Biochemist: The target is a hemerythrin HHE cation binding domain-containing protein from Nitrosomonas, with this sequence: MKRHKSLYPLSHDHHHALVQAKNLRIAAKNADDKETLRQVAMQTITYWSNDLCAHFRQEEVILLPVFARHTTADHPEIVETLRQHDDIRAAVDQLKNDLEQAANLAVASQTLADQLSQHIRYEEQRLFPLLQEVLPEEALWEIHHRLTTAQGANH

The starting design is an 87-residue minibinder: MSIQERIRALKARIDALKIRVRRPLAKLYYLDDKKEATERAGEEGAAAEVREIERQMREVERELRGAQRLLREAQRQLREAEAEAAQ

Modelled complex:
Amino acid sequence: MKRHKSLYPLSHDHHHALVQAKNLRIAAKNADDKETLRQVAMQTITYWSNDLCAHFRQEEVILLPVFARHTTADHPEIVETLRQHDDIRAAVDQLKNDLEQAANLAVASQTLADQLSQHIRYEEQRLFPLLQEVLPEEALWEIHHRLTTAQGANH
Amino acid sequence: MSIQERIRALKARIDALKIRVRRPLAKLYYLDDKKEATERAGEEGAAAEVREIERQMREVERELRGAQRLLREAQRQLREAEAEAAQ
């Protein structure tokens, strides 16, 4: 299925997230290089704080509510997206805590990398195709407009 | 029932409660968006509709907090069972 142009901003974000997840996974697999892993883990936390957290919020306050308007308020795919977002938030919190405590970073880094890449693939391969199938053209462009002008997404 | 069986049952219950928490959360995102759209439109009757949405949100918030309480209790019980099994 061709990605609808209204969703390009989110898919661009997903590309960057996959790159960061890959970098984190590589560093976690080479955990004997503790300084490199520490630096990539810090970069991932910075990326979360500056970009990914806002991306999740855009989905939570714009994308998912528009989809709910045309389906149900607690559609199973909405519930699943929220579950994955919360799992990733918890994984970020665990990695932050491990950094602050100077603990071994390999397990938390691997967990976050895996969860993030799996989540992005879920959205690109399941959630977004469903949105394009269910939502009328006008709703897709409403999402796009709100994403590109969103005050909540920019904090 | 063995301690291992109790641990498995508690883990399954915790998984179910995590899902039970997410349904009211999804409803709150939906209701909040509906409230903001109603406020932005500013049509006649908007204040009454906003009050009704807020009543619905309070009901869903009670549901959410109830599920969270059950989740915390199940998690506490799991910690106790795991500690007992570890002796």
């Amino acid at each position: 299925m061709k990605r609808h142009k209204s969703l390009y901003p989110l898919s661009h974000d997903h590309h960057h997230a996959l790159v960061q997840a890959k970098n984190l996974r590589i560093a976690a697999k080479n955990a004997d290089d503790k300084e490199t892993l520490r630096q990539v883990a810090m970069q991932t936390i910075t990326y979360w704080s500056n970009d990914l957290c806002a991306h999740f919020r855009q989905e939570e306050v714009i994308l998912l509510p528009v989809f709910a308007r045309h389906t149900t308020a607690d559609h199973p795919e909405i519930v699943e997206t929220l579950r994955q977002h919360d799992d990733i938030r918890a994984a970020v919190d665990q990695l932050k805590n491990d950094l602050e405590q100077a603990a071994n970073l390999a397990v938390a880094s691997q967990t976050l990398a895996d969860q993030l890449s799996q989540h992005i693939r879920y959205e690109e391969q399941r959630l977004f195709p469903l949105l394009q199938e269910v939502l009328p053209e006008e709703a897709l462009w409403e999402i796009h407009h709100r994403l590109t002008t969103a005050q909540g997404a920019n904090h | 029932m063995s301690i291992q069986e109790r641990i498995r049952a508690l883990k399954a219950r915790i998984d179910a409660l995590k899902i039970r928490v997410r349904r009211p959360l999804a409803k709150l995102y939906y209701l909040d968006d509906k409230k903001e759209a109603t406020e932005r439109a500013g049509e006649e009757g908007a204040a009454a509709e906003v009050r009704e949405i807020e009543r619905q949100m309070r009901e869903v918030e009670r549901e959410l907090r109830g599920a969270q309480r059950l989740l915390r209790e199940a998690q506490r019980q799991l910690r106790e069972a795991e500690a007992e099994a570890a002796q």

Where do they meet?

Structural biologist: The binder's first helix lies against a mostly helical site. The target offers nonpolar surface at V61, P65, A68, V79 and L82, acids at E60, D86 and D87, and positive charges at R69, R83 and R146. A target loop adds A73 and D74. Every structure and effect on binding here comes from calculation, not experiment.

Biochemist: The first step is R22D in the binder. What does that mutation do?

Structural biologist: R22 rests against the target's V79 and R83. With aspartate, the design is predicted to bind much more weakly, and no reliable pose emerges. Arginine's long hydrocarbon stem may supply packing that a short, charged side chain cannot. The start remains the incumbent, the best design so far and the basis for the next step.

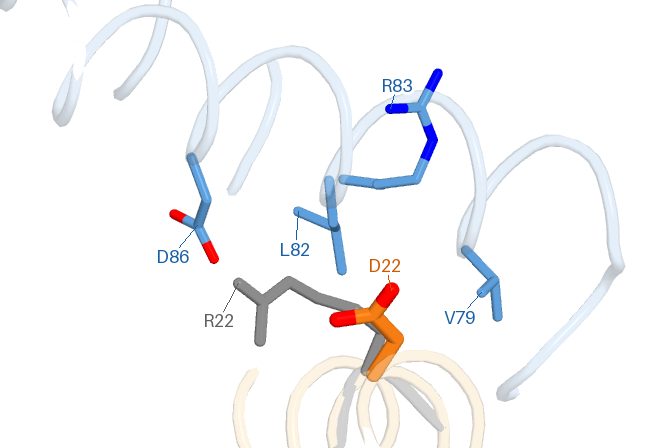
R22D is overlaid on the earlier pose, with the old side chain gray, the new one orange, and target V79, L82, R83 and D86 blue. Throughout, dashed lines are the polar contacts of just the one model drawn; the description keeps to bonds found in a majority of the models.

Biochemist: What about Y30M?

Structural biologist: The binder's Y30 covers target A68 and A73. The mutation is strongly disfavored by the calculation, which cannot place the variant with confidence. A broad ring plausibly covers these small alanines better than flexible methionine does.

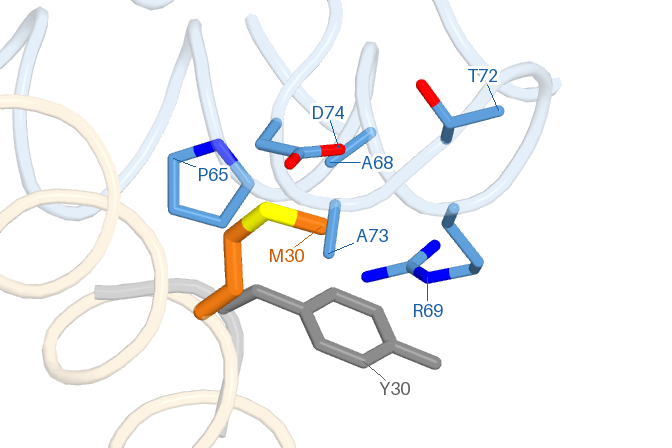
Y30M is laid onto the earlier pose near target A68, R69 and A73.

Biochemist: And R22N together with Y30A?

Structural biologist: These replace the arginine on target V79 and R83 and the tyrosine on target A68 and A73. The result is a large predicted loss, with no dependable pose. Both mutations remove packing surface, though their shares of the loss cannot be separated.

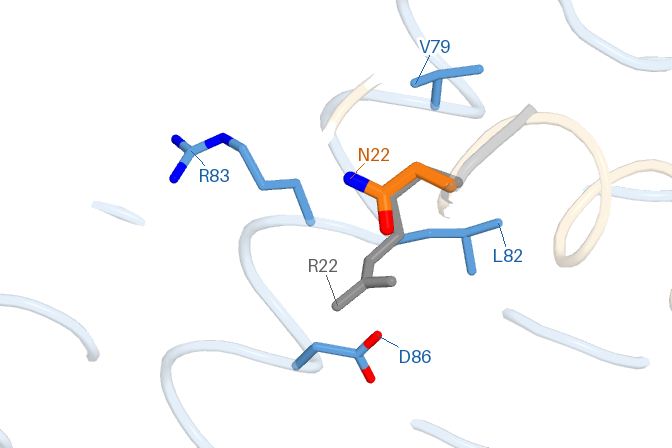
R22N is superimposed on the earlier pose beside target V79 and R83.

Biochemist: How does K27H with Y29W fare?

Structural biologist: Binder K27 leans on target D74, while binder Y29 hydrogen-bonds to target E60 and nestles against E60, V61 and L82. The predicted effect is strongly negative, and the binding mode is uncertain. Tryptophan is bulkier and lacks the hydroxyl, while histidine gives up most of the positive charge beside an acid. Either could matter.

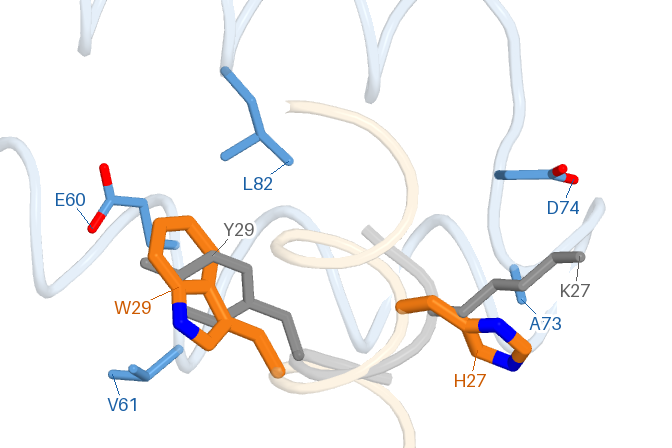
Y29W and K27H appear on the earlier pose with target E60, V61, D74 and L82.

Biochemist: What happens with R22F?

Structural biologist: A ring takes the place of the arginine lying on target V79 and R83. This is predicted to be highly deleterious, and no trustworthy contacts are available. Nonpolar character alone is apparently insufficient here, and a rigid ring may fit poorly where arginine can bend away.

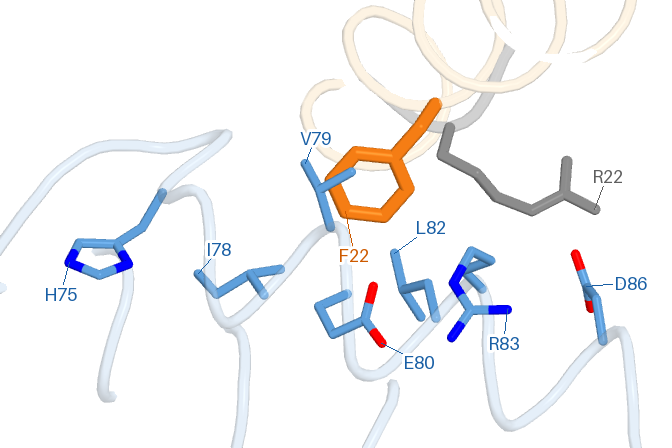
R22F is set on the earlier pose among target V79, L82, R83 and D86.

Biochemist: The next step combines I19S and R22A. What follows?

Structural biologist: Binder I19 has no consistent contact with the target, and R22 sits on target V79 and R83. The pair gives a large predicted gain and becomes the incumbent. A22 keeps those packing partners, and S19 just grazes them. Binder K18 now lies against target R83 and forms a salt bridge with target D87, while binder R23 adds packing on target D74.

Removing a bulky positive residue beside the target's R83 may ease repulsion and let the helix settle, but neither mutation is seen alone, so the credit belongs to the pair.

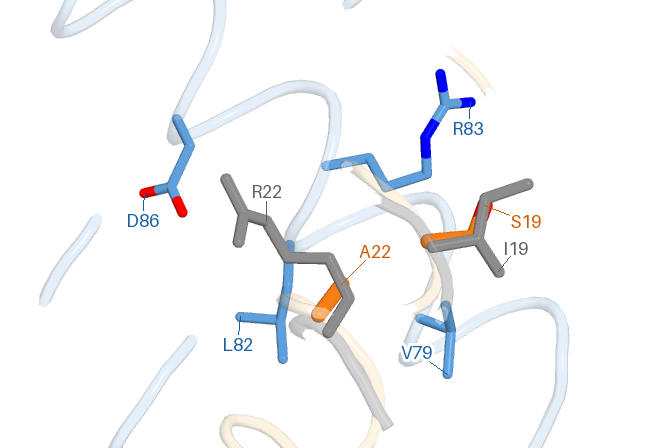
R22A and I19S are shown with target V79, L82, R83 and D86.

Biochemist: With those carried forward, what do K18N and D33M do?

Structural biologist: K18 touches target R83 and pairs with D87. Binder D33 rests on target P65 and forms salt bridges with R69 and R146. The variant is predicted to bind far more weakly and has no convincing pose. Each mutation removes a charge matched to the target, which is a likely cause.

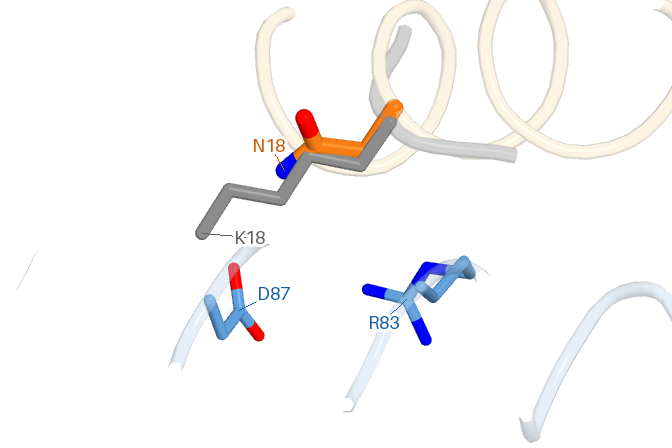
K18N is overlaid on the earlier pose beside target R83 and D87.

Biochemist: And S19W?

Structural biologist: The serine only brushes target V79 and R83. Tryptophan is heavily disfavored by the calculation, even though it packs against V79. The contacts do not explain the loss, but they show that added packing need not improve a design.

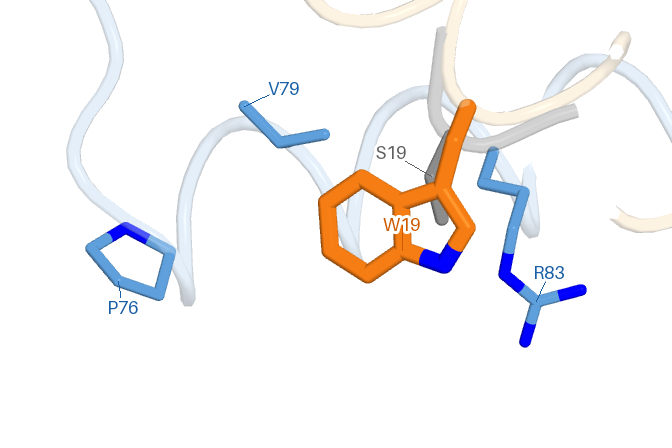
S19W is shown near target P76, V79 and R83.

Biochemist: What does A26F do?

Structural biologist: In the incumbent, A26 makes only glancing contact with target A73, D74, I78 and L82. Phenylalanine brings a large predicted loss, leaving the binder's placement unresolved. The space around that alanine is probably too tight for a ring.

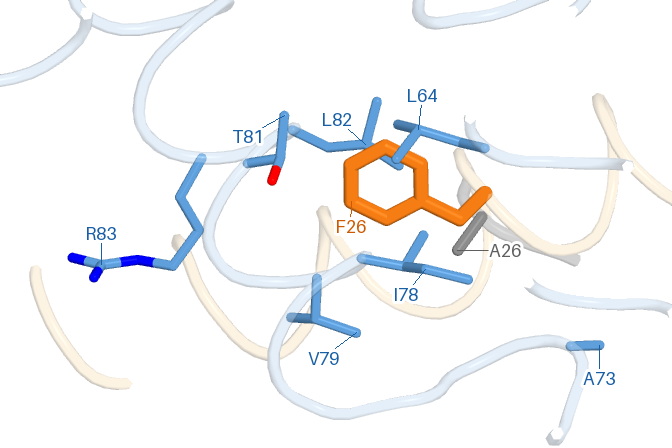
A26F is placed on the earlier pose among target A73, I78 and L82.

Biochemist: How about A22W?

Structural biologist: A22 tucks against target V79 and R83. The predicted effect is sharply negative. W22 lies on target R83 and D86, binder Y29 gains a hydrogen bond to target R57, and binder Y30 reaches target R69. However, binder K18, L25 and K27 lose their packing on target R83, L82 and D74, respectively. The bulky ring seems to disturb the fit along the helix.

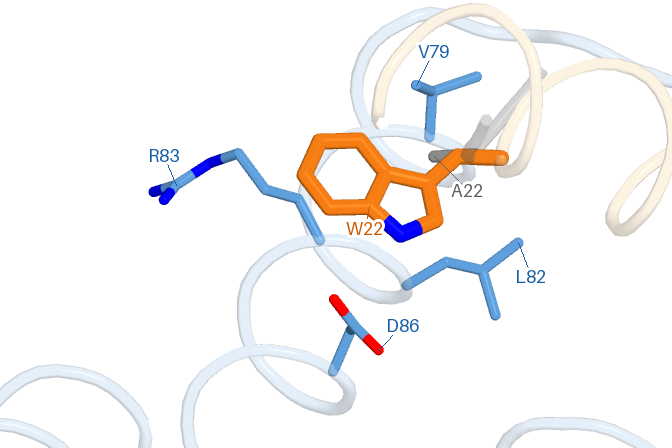
A22W is shown with target V79, L82, R83 and D86.

Biochemist: What is the prediction for R23W?

Structural biologist: Binder R23 both lies against target D74 and forms a salt bridge with it. The mutation is predicted to be very deleterious, and the complex has no well-defined arrangement. Tryptophan cannot replace the charge pairing, which may help hold the binder on this loop.

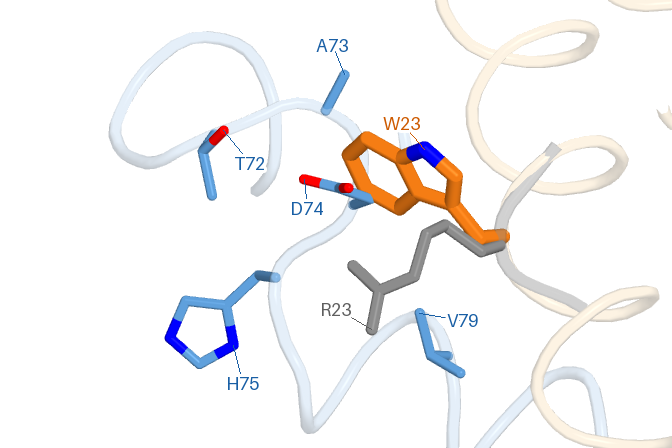
R23W is superimposed on the earlier pose near target A73, D74 and V79.

Biochemist: And K27L with Y30A?

Structural biologist: K27 contacts target D74, and Y30 spans target A68 and A73. This design is predicted to bind much more weakly, without a credible pose. Every replacement of Y30 so far accompanies a loss, suggesting that its ring matters, although removing the lysine near an acid could also contribute.

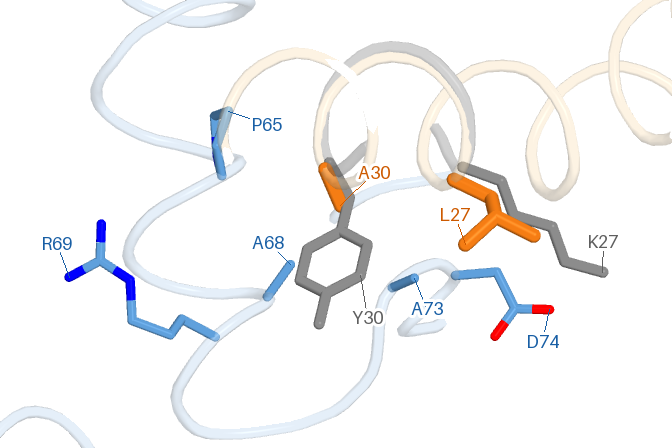
Y30A and K27L are laid onto the earlier pose with target A68, A73 and D74.

Biochemist: What comes of K18E plus L25Y?

Structural biologist: K18 lies along target R83 and pairs with D87, while binder L25 touches target L82. The calculation strongly disfavors the combination and leaves its contacts uncertain. Glutamate would put a negative charge near the target's D87, and tyrosine might crowd L82, but the effects are not separable.

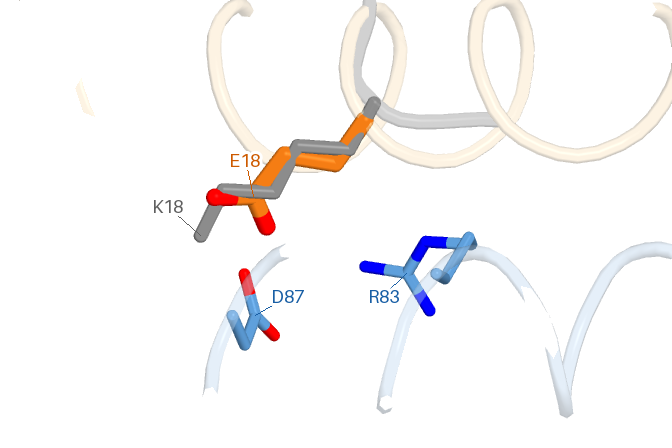
K18E appears on the earlier pose next to target R83 and D87.

Biochemist: What about A22N with A26F?

Structural biologist: A22 sits on target V79 and R83, and A26 skims target A73, D74, I78 and L82. There is a large predicted loss, and the binder shifts. N22 hydrogen-bonds to target D86, and F26 meets target L64, P65, I78 and L82. Binder Y29 gains a hydrogen bond to target R57, and binder A37 touches target R69.

Meanwhile, binder K18 loses its packing on target R83 and its salt bridge to D87, binder R23 loses packing on target D74, and binder D33 approaches the like-charged target E142. Making room for the new side chains appears to spoil the charge matching elsewhere.

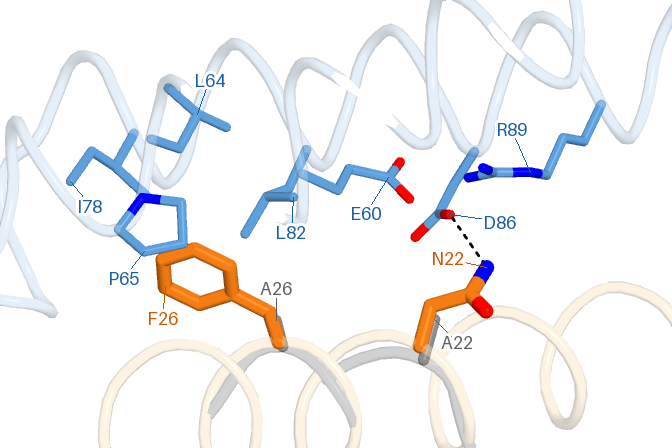
A26F and A22N are shown with target L64, I78, L82 and D86, the old binder overlaid on the new pose.

Biochemist: How does L25F with D33E fare?

Structural biologist: L25 rests on target L82, while D33 touches target P65 and pairs with R69 and R146. The predicted effect is strongly negative, and the binder adopts a different pose. F25 lies against target L64, P65, A68, A73 and I78, while E33 scarcely reaches target R69. The ring may draw the helix toward another nonpolar patch, or the longer acid may miss the geometry that aspartate provides.

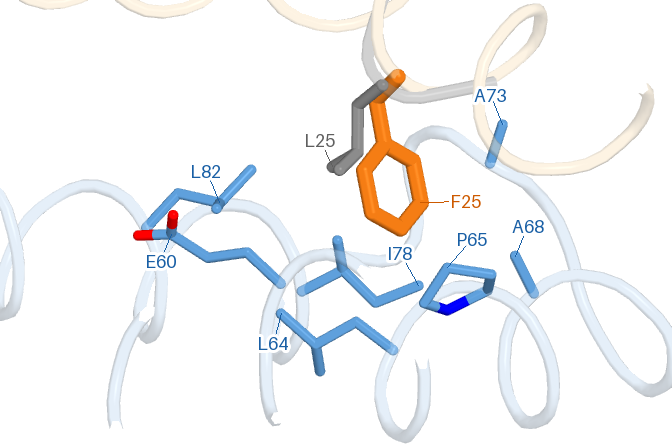
L25F is shown with target L64, P65, A68, A73 and I78, the old binder laid onto the new pose.

Biochemist: And L25K?

Structural biologist: This replaces the same leucine on target L82. The variant is predicted to bind more tightly and becomes the incumbent. K25 lies against target D86 and forms a salt bridge with it, while binder A22 picks up contact with target L82. Lysine's flexible stem probably lets its charge reach the acid while the nonpolar patch stays covered.

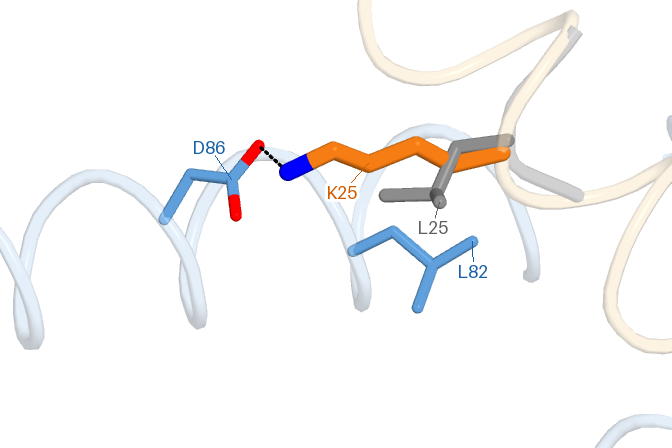
L25K is shown beside target L82 and D86.

Biochemist: Which design ranks highest overall?

Structural biologist: The one carrying I19S, R22A and L25K. It is predicted to bind far more tightly than the start, and its interface is modelled with confidence. Its sequence is: MSIQERIRALKARIDALKSRVARPKAKLYYLDDKKEATERAGEEGAAAEVREIERQMREVERELRGAQRLLREAQRQLREAEAEAAQ

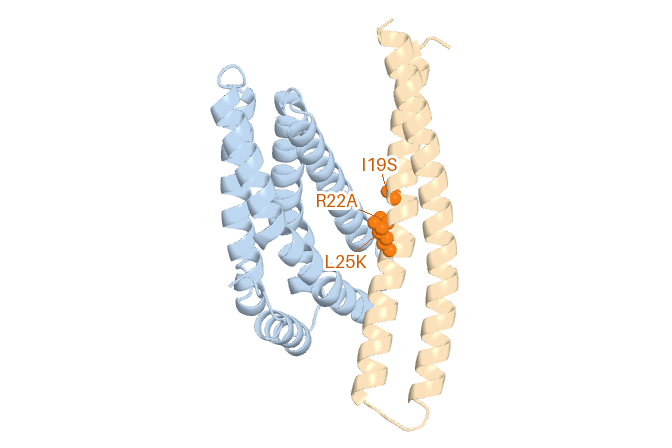
The whole final complex has the target in pale blue and the binder in pale orange, with side chains that differ from the start as orange spheres.

Biochemist: So what does this target want from a binder?

Structural biologist: The predictions favor a helix whose charges complement the site: lysine at binder position 18 for target D87, lysine at 25 for target D86, and arginine at 23 with lysine at 27 around target D74. Aspartate at 33 answers the target's R69 and R146. They also favor tyrosine at 29, joining a hydrogen bond to target E60 with packing on V61 and L82, and tyrosine at 30 over target A68 and A73. Support for positions 18, 27, 29 and 33 rests on modelled contacts and paired mutations, so it is less direct.

Small side chains are preferred near the target's V79 and L82: alanine at binder positions 22 and 26, and serine at 19, with the gains at 19 and 22 seen only together. The calculation argues against aromatic rings at 19, 22, 23 and 26, and possibly at 25, and against removing or reversing matched charges. New nonpolar contacts are not expected to help when they come at the cost of the existing pose and its salt bridges.